Interviewer: The target is the quinol monooxygenase YgiN.

Target sequence: MTIIVAGKLLLKAGMREEFIEKSIPAILLARQNKACVDFSVSPDSVDANRVNIFEQWTTEEALTKFRDSGPESDTLSMVEVVDIKEFTL

Starting binder: GALLFFFFPGIDPEAANIILQFMIEFAKEPGKRFDRAYQRDVKEFRKQGYKITPEQRERALRVLRREFPGVDPKDFEEYLDKLQEYSQ

Computed backbone of the complex, before any changes:
Amino acid sequence: MTIIVAGKLLLKAGMREEFIEKSIPAILLARQNKACVDFSVSPDSVDANRVNIFEQWTTEEALTKFRDSGPESDTLSMVEVVDIKEFTL
Amino acid sequence: GALLFFFFPGIDPEAANIILQFMIEFAKEPGKRFDRAYQRDVKEFRKQGYKITPEQRERALRVLRREFPGVDPKDFEEYLDKLQEYSQ
């Protein structure tokens, strides 16, 4: 099973660097998970207030468990638009 | 995880996007009228056959409380109730 999570977040002006910095612990934890093939949060090359999301997981169980864990953060308050999709291949 | 910490197990990802987008807009202006967005989202849930469970509703409220502390949840609770009502 292959699960792809991909899309974009549009952030409040000036928040992109802090958003990415606060995301690093979750990225590192995901990449240590054997069920996580890839996990990235990347600045968009054109829109300074945009990040691009890509995740690939081998099981829904691992993805769900990962999403239920992790430190509290105030990153959703930095977000103005959520456009993320999930695909099962 | 900090990025997708609010994803709801067993929910269609597009339904989750709809709920999260409303939550963000709601939390920014809690006293603002959202009648059109409210009706739009309920109509889309009915059209697509999206469903939320009581567990998914509670998880959405936990995310609101965690990410937007101090925001009165009343209108967001009503929004979720309408989505749950039409998903049965």

Designer: Every structure and outcome here is a computed prediction, not a laboratory measurement.

Interviewer: Is L3F+F7I+M23F predicted to outperform the starting design?

Designer: No, it underperforms, with no reliable placement on the target. In the binder's first helix, Phe7 lay against target Arg67 and Glu86, while Leu3 had no lasting partner. Met23, in the second helix, only grazed target Leu76. Losing the Phe7 ring may matter, but the replacements can't be separated.

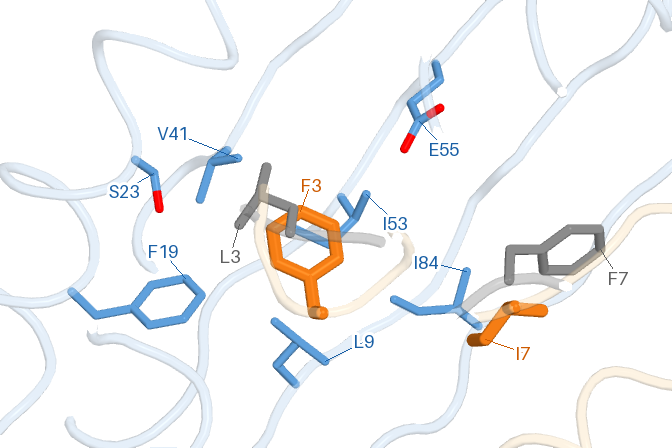
L3F and F7I near target Phe19, Val41 and Ile84, with old side chains gray, new ones orange and target residues blue. Throughout, dashed lines are the polar contacts of just the one model drawn; some don't hold up in repeat predictions, and the text doesn't count them.

Interviewer: Can I order E14A+K28R+E67K without worrying about losing binding?

Designer: No, predicted binding drops, and the pose becomes uncertain. Second-helix Glu14 and Lys28 formed salt bridges with target Lys85 and Glu80, and alanine cannot keep the former. Fourth-helix Glu67 hydrogen-bonded to the backbone of target Leu76, which lysine may be unable to mimic.

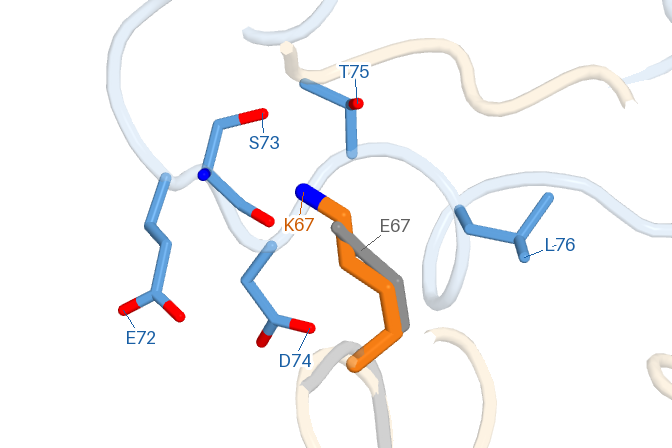
E67K, laid onto the earlier pose, beside target Asp74 and Leu76.

Interviewer: Does N17I+F68V damage the interface?

Designer: Yes, binding likely suffers, and no dependable pose emerges. Second-helix Asn17 hydrogen-bonded to the backbone of target Ile84, which an isoleucine side chain cannot do. Valine also offers less surface than the binder's loop residue Phe68, which covered target Leu76 and Ser77.

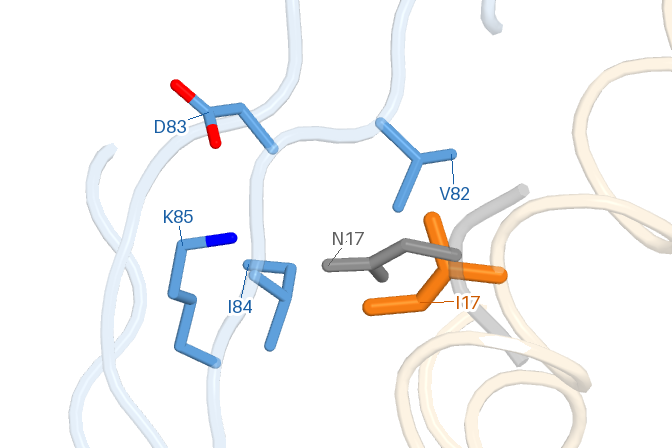
N17I beside target Val82 to Lys85.

Interviewer: Does G1S+E67N improve or worsen binding?

Designer: It greatly improves predicted binding and becomes the best design so far. Glu67 held a negative charge near target Asp74. Neutral Asn67 removes that repulsion and hydrogen-bonds to the target backbone at Ser73, Thr75 and Leu76. The binder's terminal residue makes only glancing contact before and after, so Asn67 is the likelier cause, though it isn't tested alone.

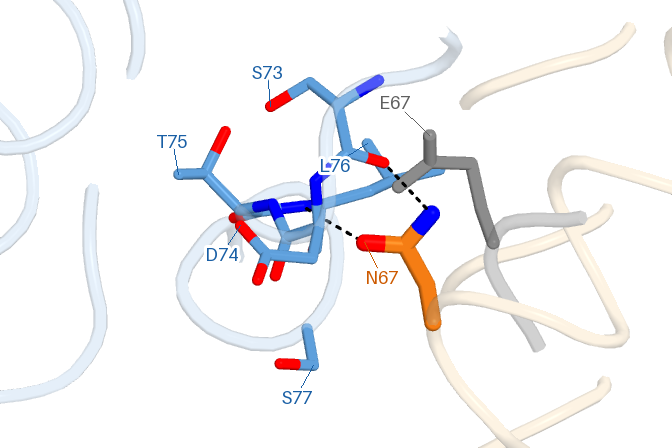
E67N beside target Ser73 to Ser77.

Interviewer: Verdict on R66N+N67K+F68E?

Designer: Predicted to be severely detrimental, with no credible pose. These neighbors held the target stretch from Glu72 to Ser77. The replacements give up Arg66's reach, Asn67's amide and Phe68's ring together, and put a charge where hydrophobic target Leu76 was covered.

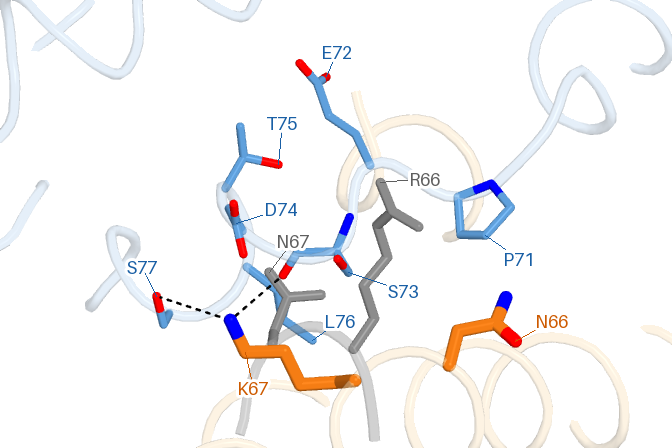
N67K and R66N along target Pro71 to Ser77.

Interviewer: Should S1Y+Q21M outperform the best design so far?

Designer: No, it is predicted to underperform badly. Tyr1 gains a hydrogen bond to target Glu55 through its own backbone. But second-helix Gln21 bonded to the target backbone at Glu80 and Val82, whereas methionine merely rests against Val81 and Val82. The binder's Lys28 also loses its salt bridge.

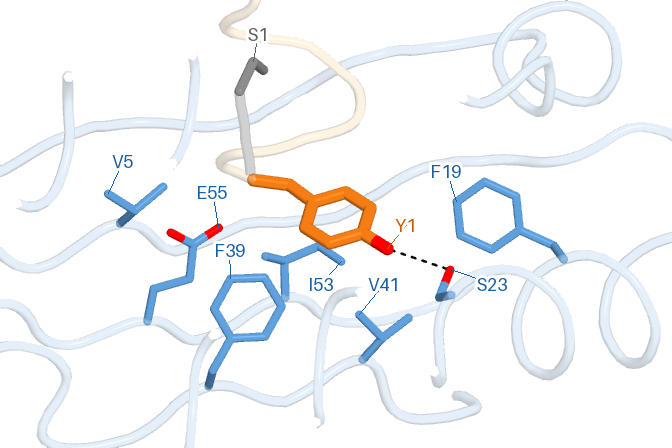
S1Y near target Phe39 and Glu55, with the old binder laid onto the new pose.

Interviewer: Can I safely order L3Y+I24W+R66H?

Designer: No, expected binding falls sharply, and the placement is unresolved. Leu3 had settled against target Phe39, Val41 and Ile53, and second-helix Ile24 against target Leu76, Val79 and Glu80. Larger rings may crowd both sites, while histidine lacks Arg66's reach toward target Glu72.

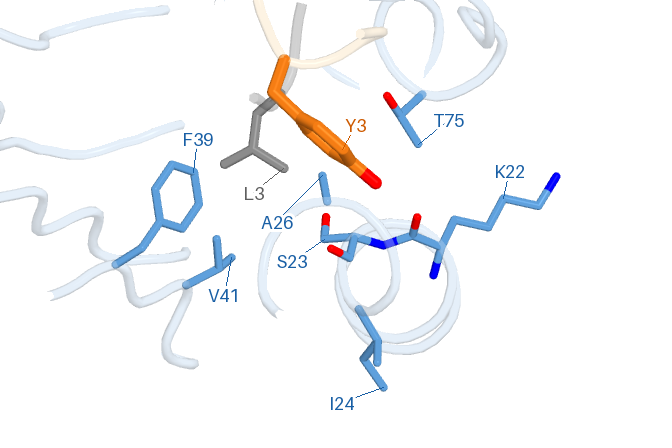
L3Y near target Ala26, Phe39 and Val41.

Interviewer: Would P9A+P13A+E55K harm the interface?

Designer: No, it likely benefits binding, and all three carry forward. In the loop after the first helix, Ala9 adds target Thr64 and Arg67 to proline's contact with Asp68. Second-helix Ala13 adds target Lys85 alongside Glu86. Fourth-helix Lys55 brushes target Asp68, where glutamate had no steady partner. Added flexibility and a better charge match could both contribute.

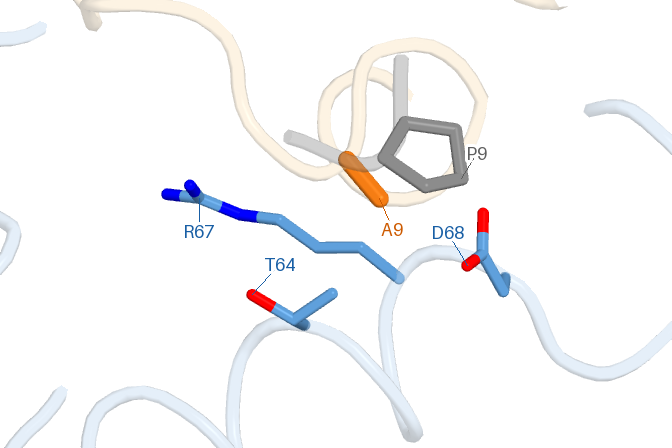
P9A beside target Thr64, Arg67 and Asp68.

Interviewer: Is F5L+F6R+E25N better or worse for binding?

Designer: Neither; it looks neutral in the prediction and isn't kept. In the first helix, Leu5 preserves phenylalanine's contacts with target Arg67 and Ile84. Arg6 hydrogen-bonds to target Phe66 and Ser69, where Phe6 hardly engaged the target. Second-helix Asn25 removes a negative charge near target Glu80. The contacts don't explain why nothing is gained.

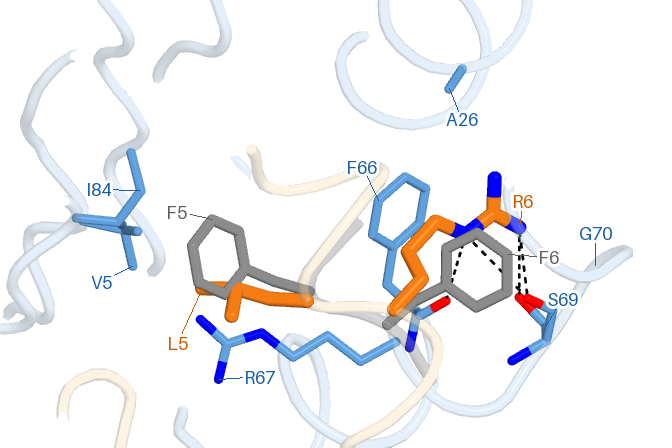
F6R and F5L near target Phe66, Arg67, Ser69 and Ile84.

Interviewer: Your verdict on L4Y+N17V+E25Y?

Designer: Strongly detrimental by prediction, leaving no trustworthy pose. Valine cannot supply Asn17's side-chain hydrogen bond to target Ile84. First-helix Leu4 only skimmed target Leu9 and Ser73, and Glu25 sat near target Glu80, but tyrosine's bulk could be awkward at either position.

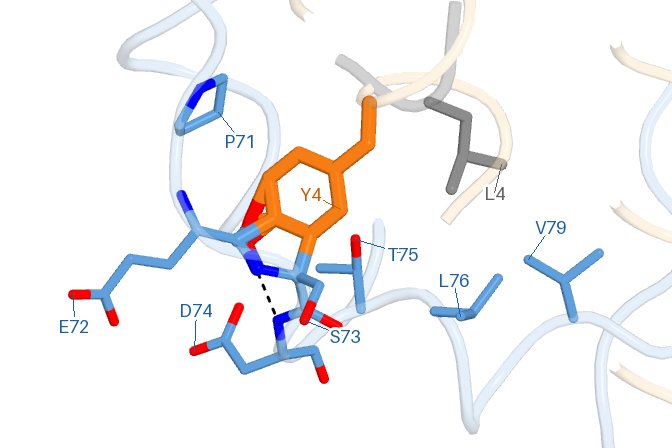
L4Y near target Ser73, Leu76 and Val79.

Interviewer: Does F6R+N17T beat the best design so far?

Designer: No, they are predicted to perform alike, so neither replacement stays. Arg6 again bonds to target Ser69. Thr17 touches less of the target strand than asparagine but retains the Ile84 backbone bond, suggesting a small polar side chain can suffice.

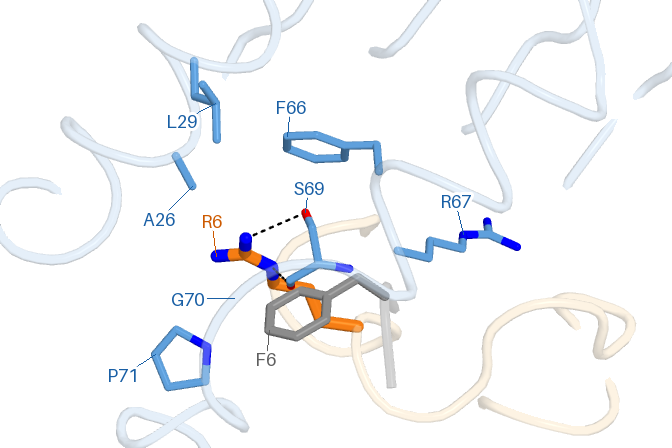
F6R near target Arg67 and Ser69.

Interviewer: Could I order L3Y+V63Y+R66Y and expect to keep binding?

Designer: No, binding likely drops. Tyr3 meets target Phe66 and Arg67, where leucine now had only faint contacts. Fourth-helix Tyr63 adds target Ser73 to valine's contact with Glu72. But Tyr66 loses arginine's salt bridge to target Asp74 and backbone bond to Glu72, which extra ring contact may not repay.

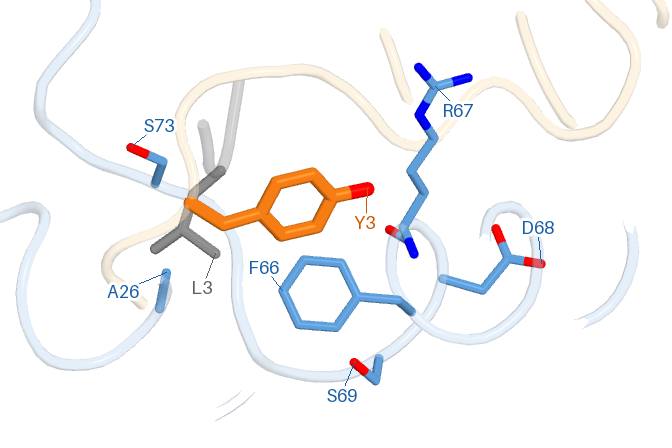
L3Y near target Phe66 and Arg67.

Interviewer: Does F6R+Y38I hurt the interface?

Designer: No, binding likely holds, though the pair isn't adopted. Arg6 now forms a salt bridge with target Glu72 and bonds to the backbone at Asp68 and Gly70. Binder position 38, in the third helix, has no steady target contact with either side chain.

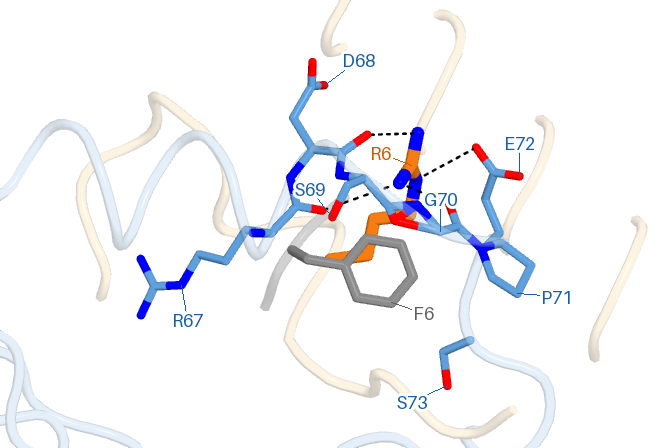
F6R beside target Asp68, Gly70 and Glu72.

Interviewer: Which way does F5Q+N17A+R59Y move binding?

Designer: It worsens predicted binding. Gln5 trades target Ile84 for Phe66, and Ala17 loses the Ile84 backbone bond. Fourth-helix Arg59 formed salt bridges with target Asp68 and Glu72, while tyrosine finds no lasting partner. Any of these losses could matter.

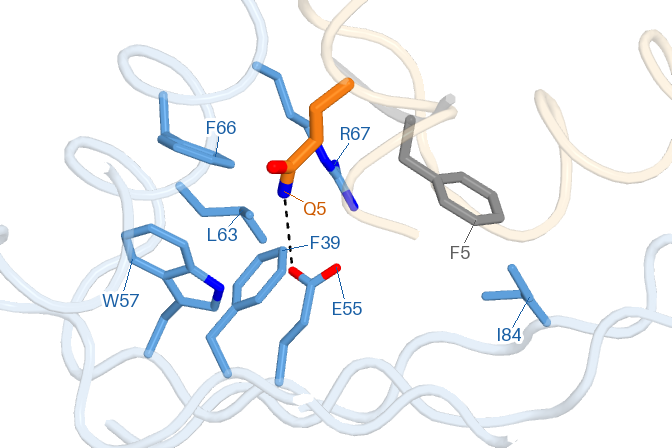
F5Q near target Phe66, Arg67 and Ile84.

Interviewer: And the verdict on F6L+L20F?

Designer: Detrimental, as modelled. Leu6 loses even phenylalanine's faint contacts. Second-helix Leu20 spanned target Leu76 and Val82, but Phe20 keeps only Leu76, so a rigid ring may fit this hydrophobic patch less well.

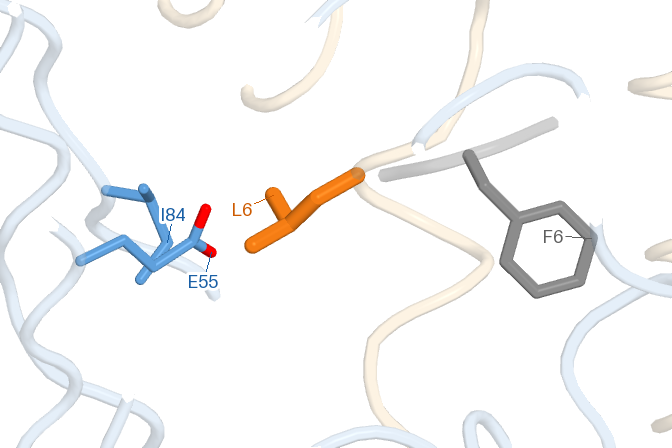
F6L with target Glu55 and Ile84, the old binder laid onto the new pose.

Interviewer: Is R66A+N67D expected to outperform the best design so far?

Designer: No, it underperforms. Asp67 still bonds to the target backbone, but returns a negative charge beside target Asp74. Ala66 meanwhile gives up the salt bridge to that same residue, so the pair probably matches this acidic loop poorly.

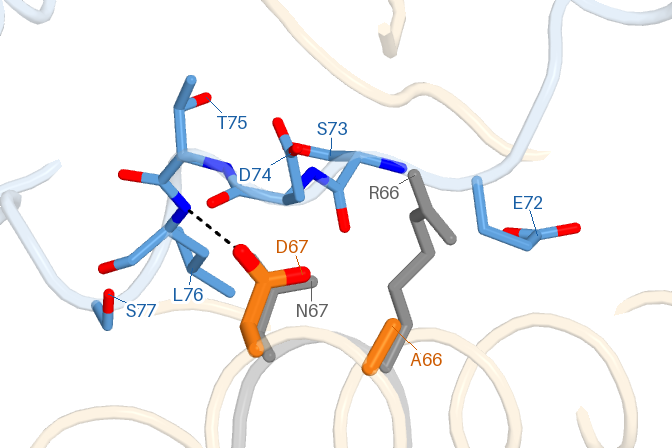
N67D and R66A along target Glu72 to Ser77.

Interviewer: Can I order A9P+N17T without sacrificing binding?

Designer: Yes, binding should hold steady, though the best design so far stands. Pro9 keeps only target Asp68 of alanine's partners, and Thr17 again preserves the Ile84 bond. Ala9 therefore seems dispensable.

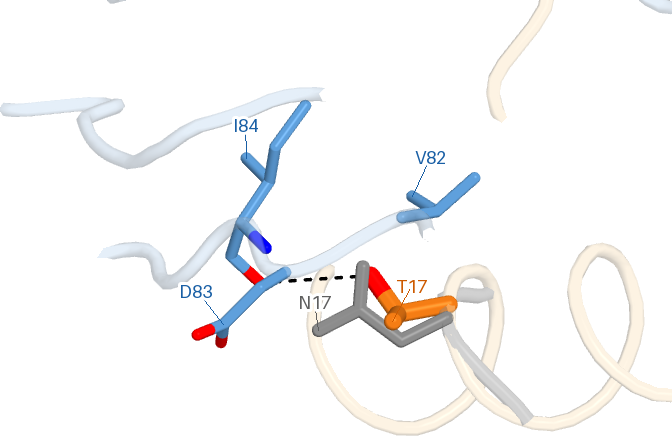
N17T beside target Val82, Asp83 and Ile84.

Interviewer: Would L4Q+R66M damage the interface?

Designer: Yes, binding likely suffers. Gln4 replaces leucine's light contacts with a backbone bond to target Pro71. Uncharged Met66 still touches target Glu72 but loses the Asp74 salt bridge. The pose also shifts, and binder Asn67 loses its bond to target Ser73.

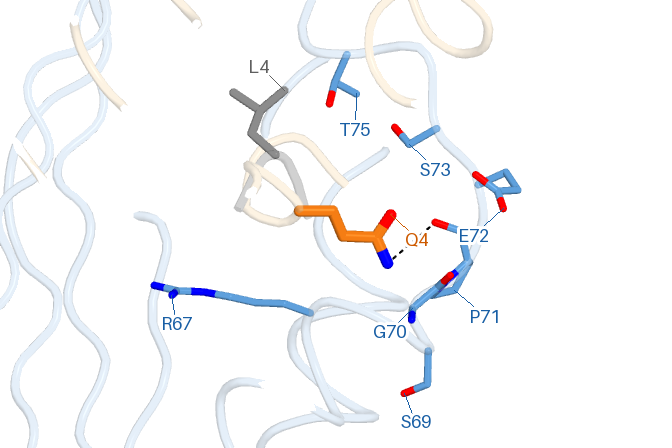
L4Q near target Pro71 and Ser73.

Interviewer: Does F6R+Y38I+R57Y help or hinder binding?

Designer: It improves predicted binding and becomes the best design so far. Arg6 forms a salt bridge with target Glu72 and bonds to the Asp68 backbone, while binder Phe8 gains target Arg67 and Ile84. Since F6R+Y38I was neutral, fourth-helix R57Y appears to tip the balance. Yet neither Arg57 nor Tyr57 steadily touches the target, so its own contacts don't explain why.

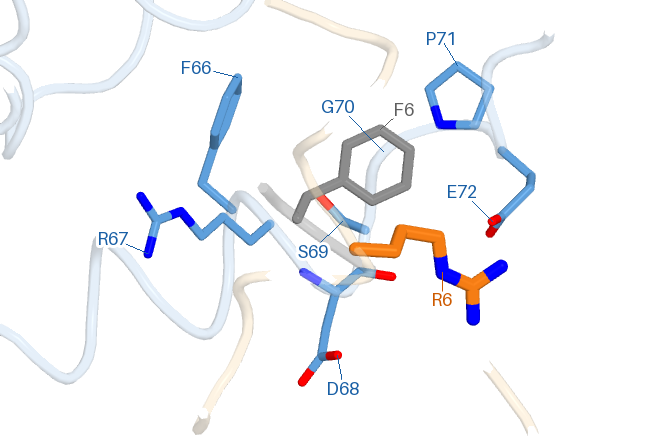
F6R beside target Asp68, Gly70 and Glu72.

Interviewer: Which design is best overall?

Designer: That one, carrying G1S+F6R+P9A+P13A+Y38I+E55K+R57Y+E67N. Its modelled interface is confident, and its predicted binding is far better than the start's.

Final binder: SALLFRFFAGIDAEAANIILQFMIEFAKEPGKRFDRAIQRDVKEFRKQGYKITPKQYERALRVLRRNFPGVDPKDFEEYLDKLQEYSQ

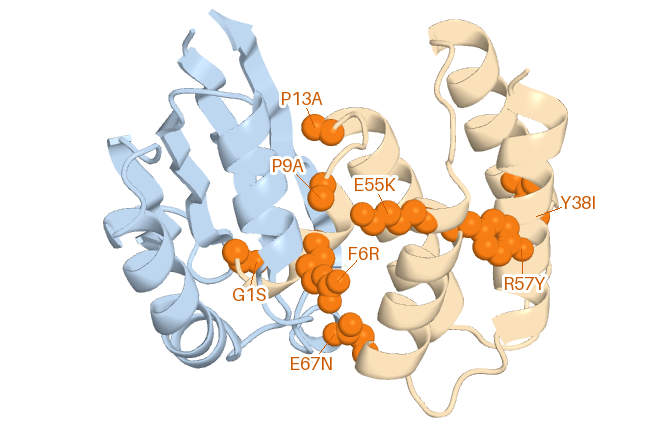
The final complex, target pale blue and binder pale orange, with side chains that differ from the start as orange spheres.

Interviewer: What does this target want from a binder?

Designer: The predictions favor neutral asparagine at binder position 67, bonding to the backbone of the target's Ser73 to Leu76 loop. They favor positive charges at binder 55, 59 and 66, facing target Asp68, Glu72 and Asp74, and at 28, facing Glu80. Arginine at 6 fits too, without clear benefit of its own.

Along the target's Glu80 to Ile84 strand, they favor backbone hydrogen bonds from binder Gln21 and from asparagine or threonine at 17. Hydrophobic Leu20, Ile24 and Phe68 cover target Val82, Val79 and Leu76, while binder Leu4, Phe5 and Phe8 bury more surface.

Since the replacements came in groups, individual effects remain inferences. Still, the predictions favor avoiding a charge at binder 67, nonpolar side chains at 17 or 21, larger rings at 3, 20 or 24, and the loss of Arg66.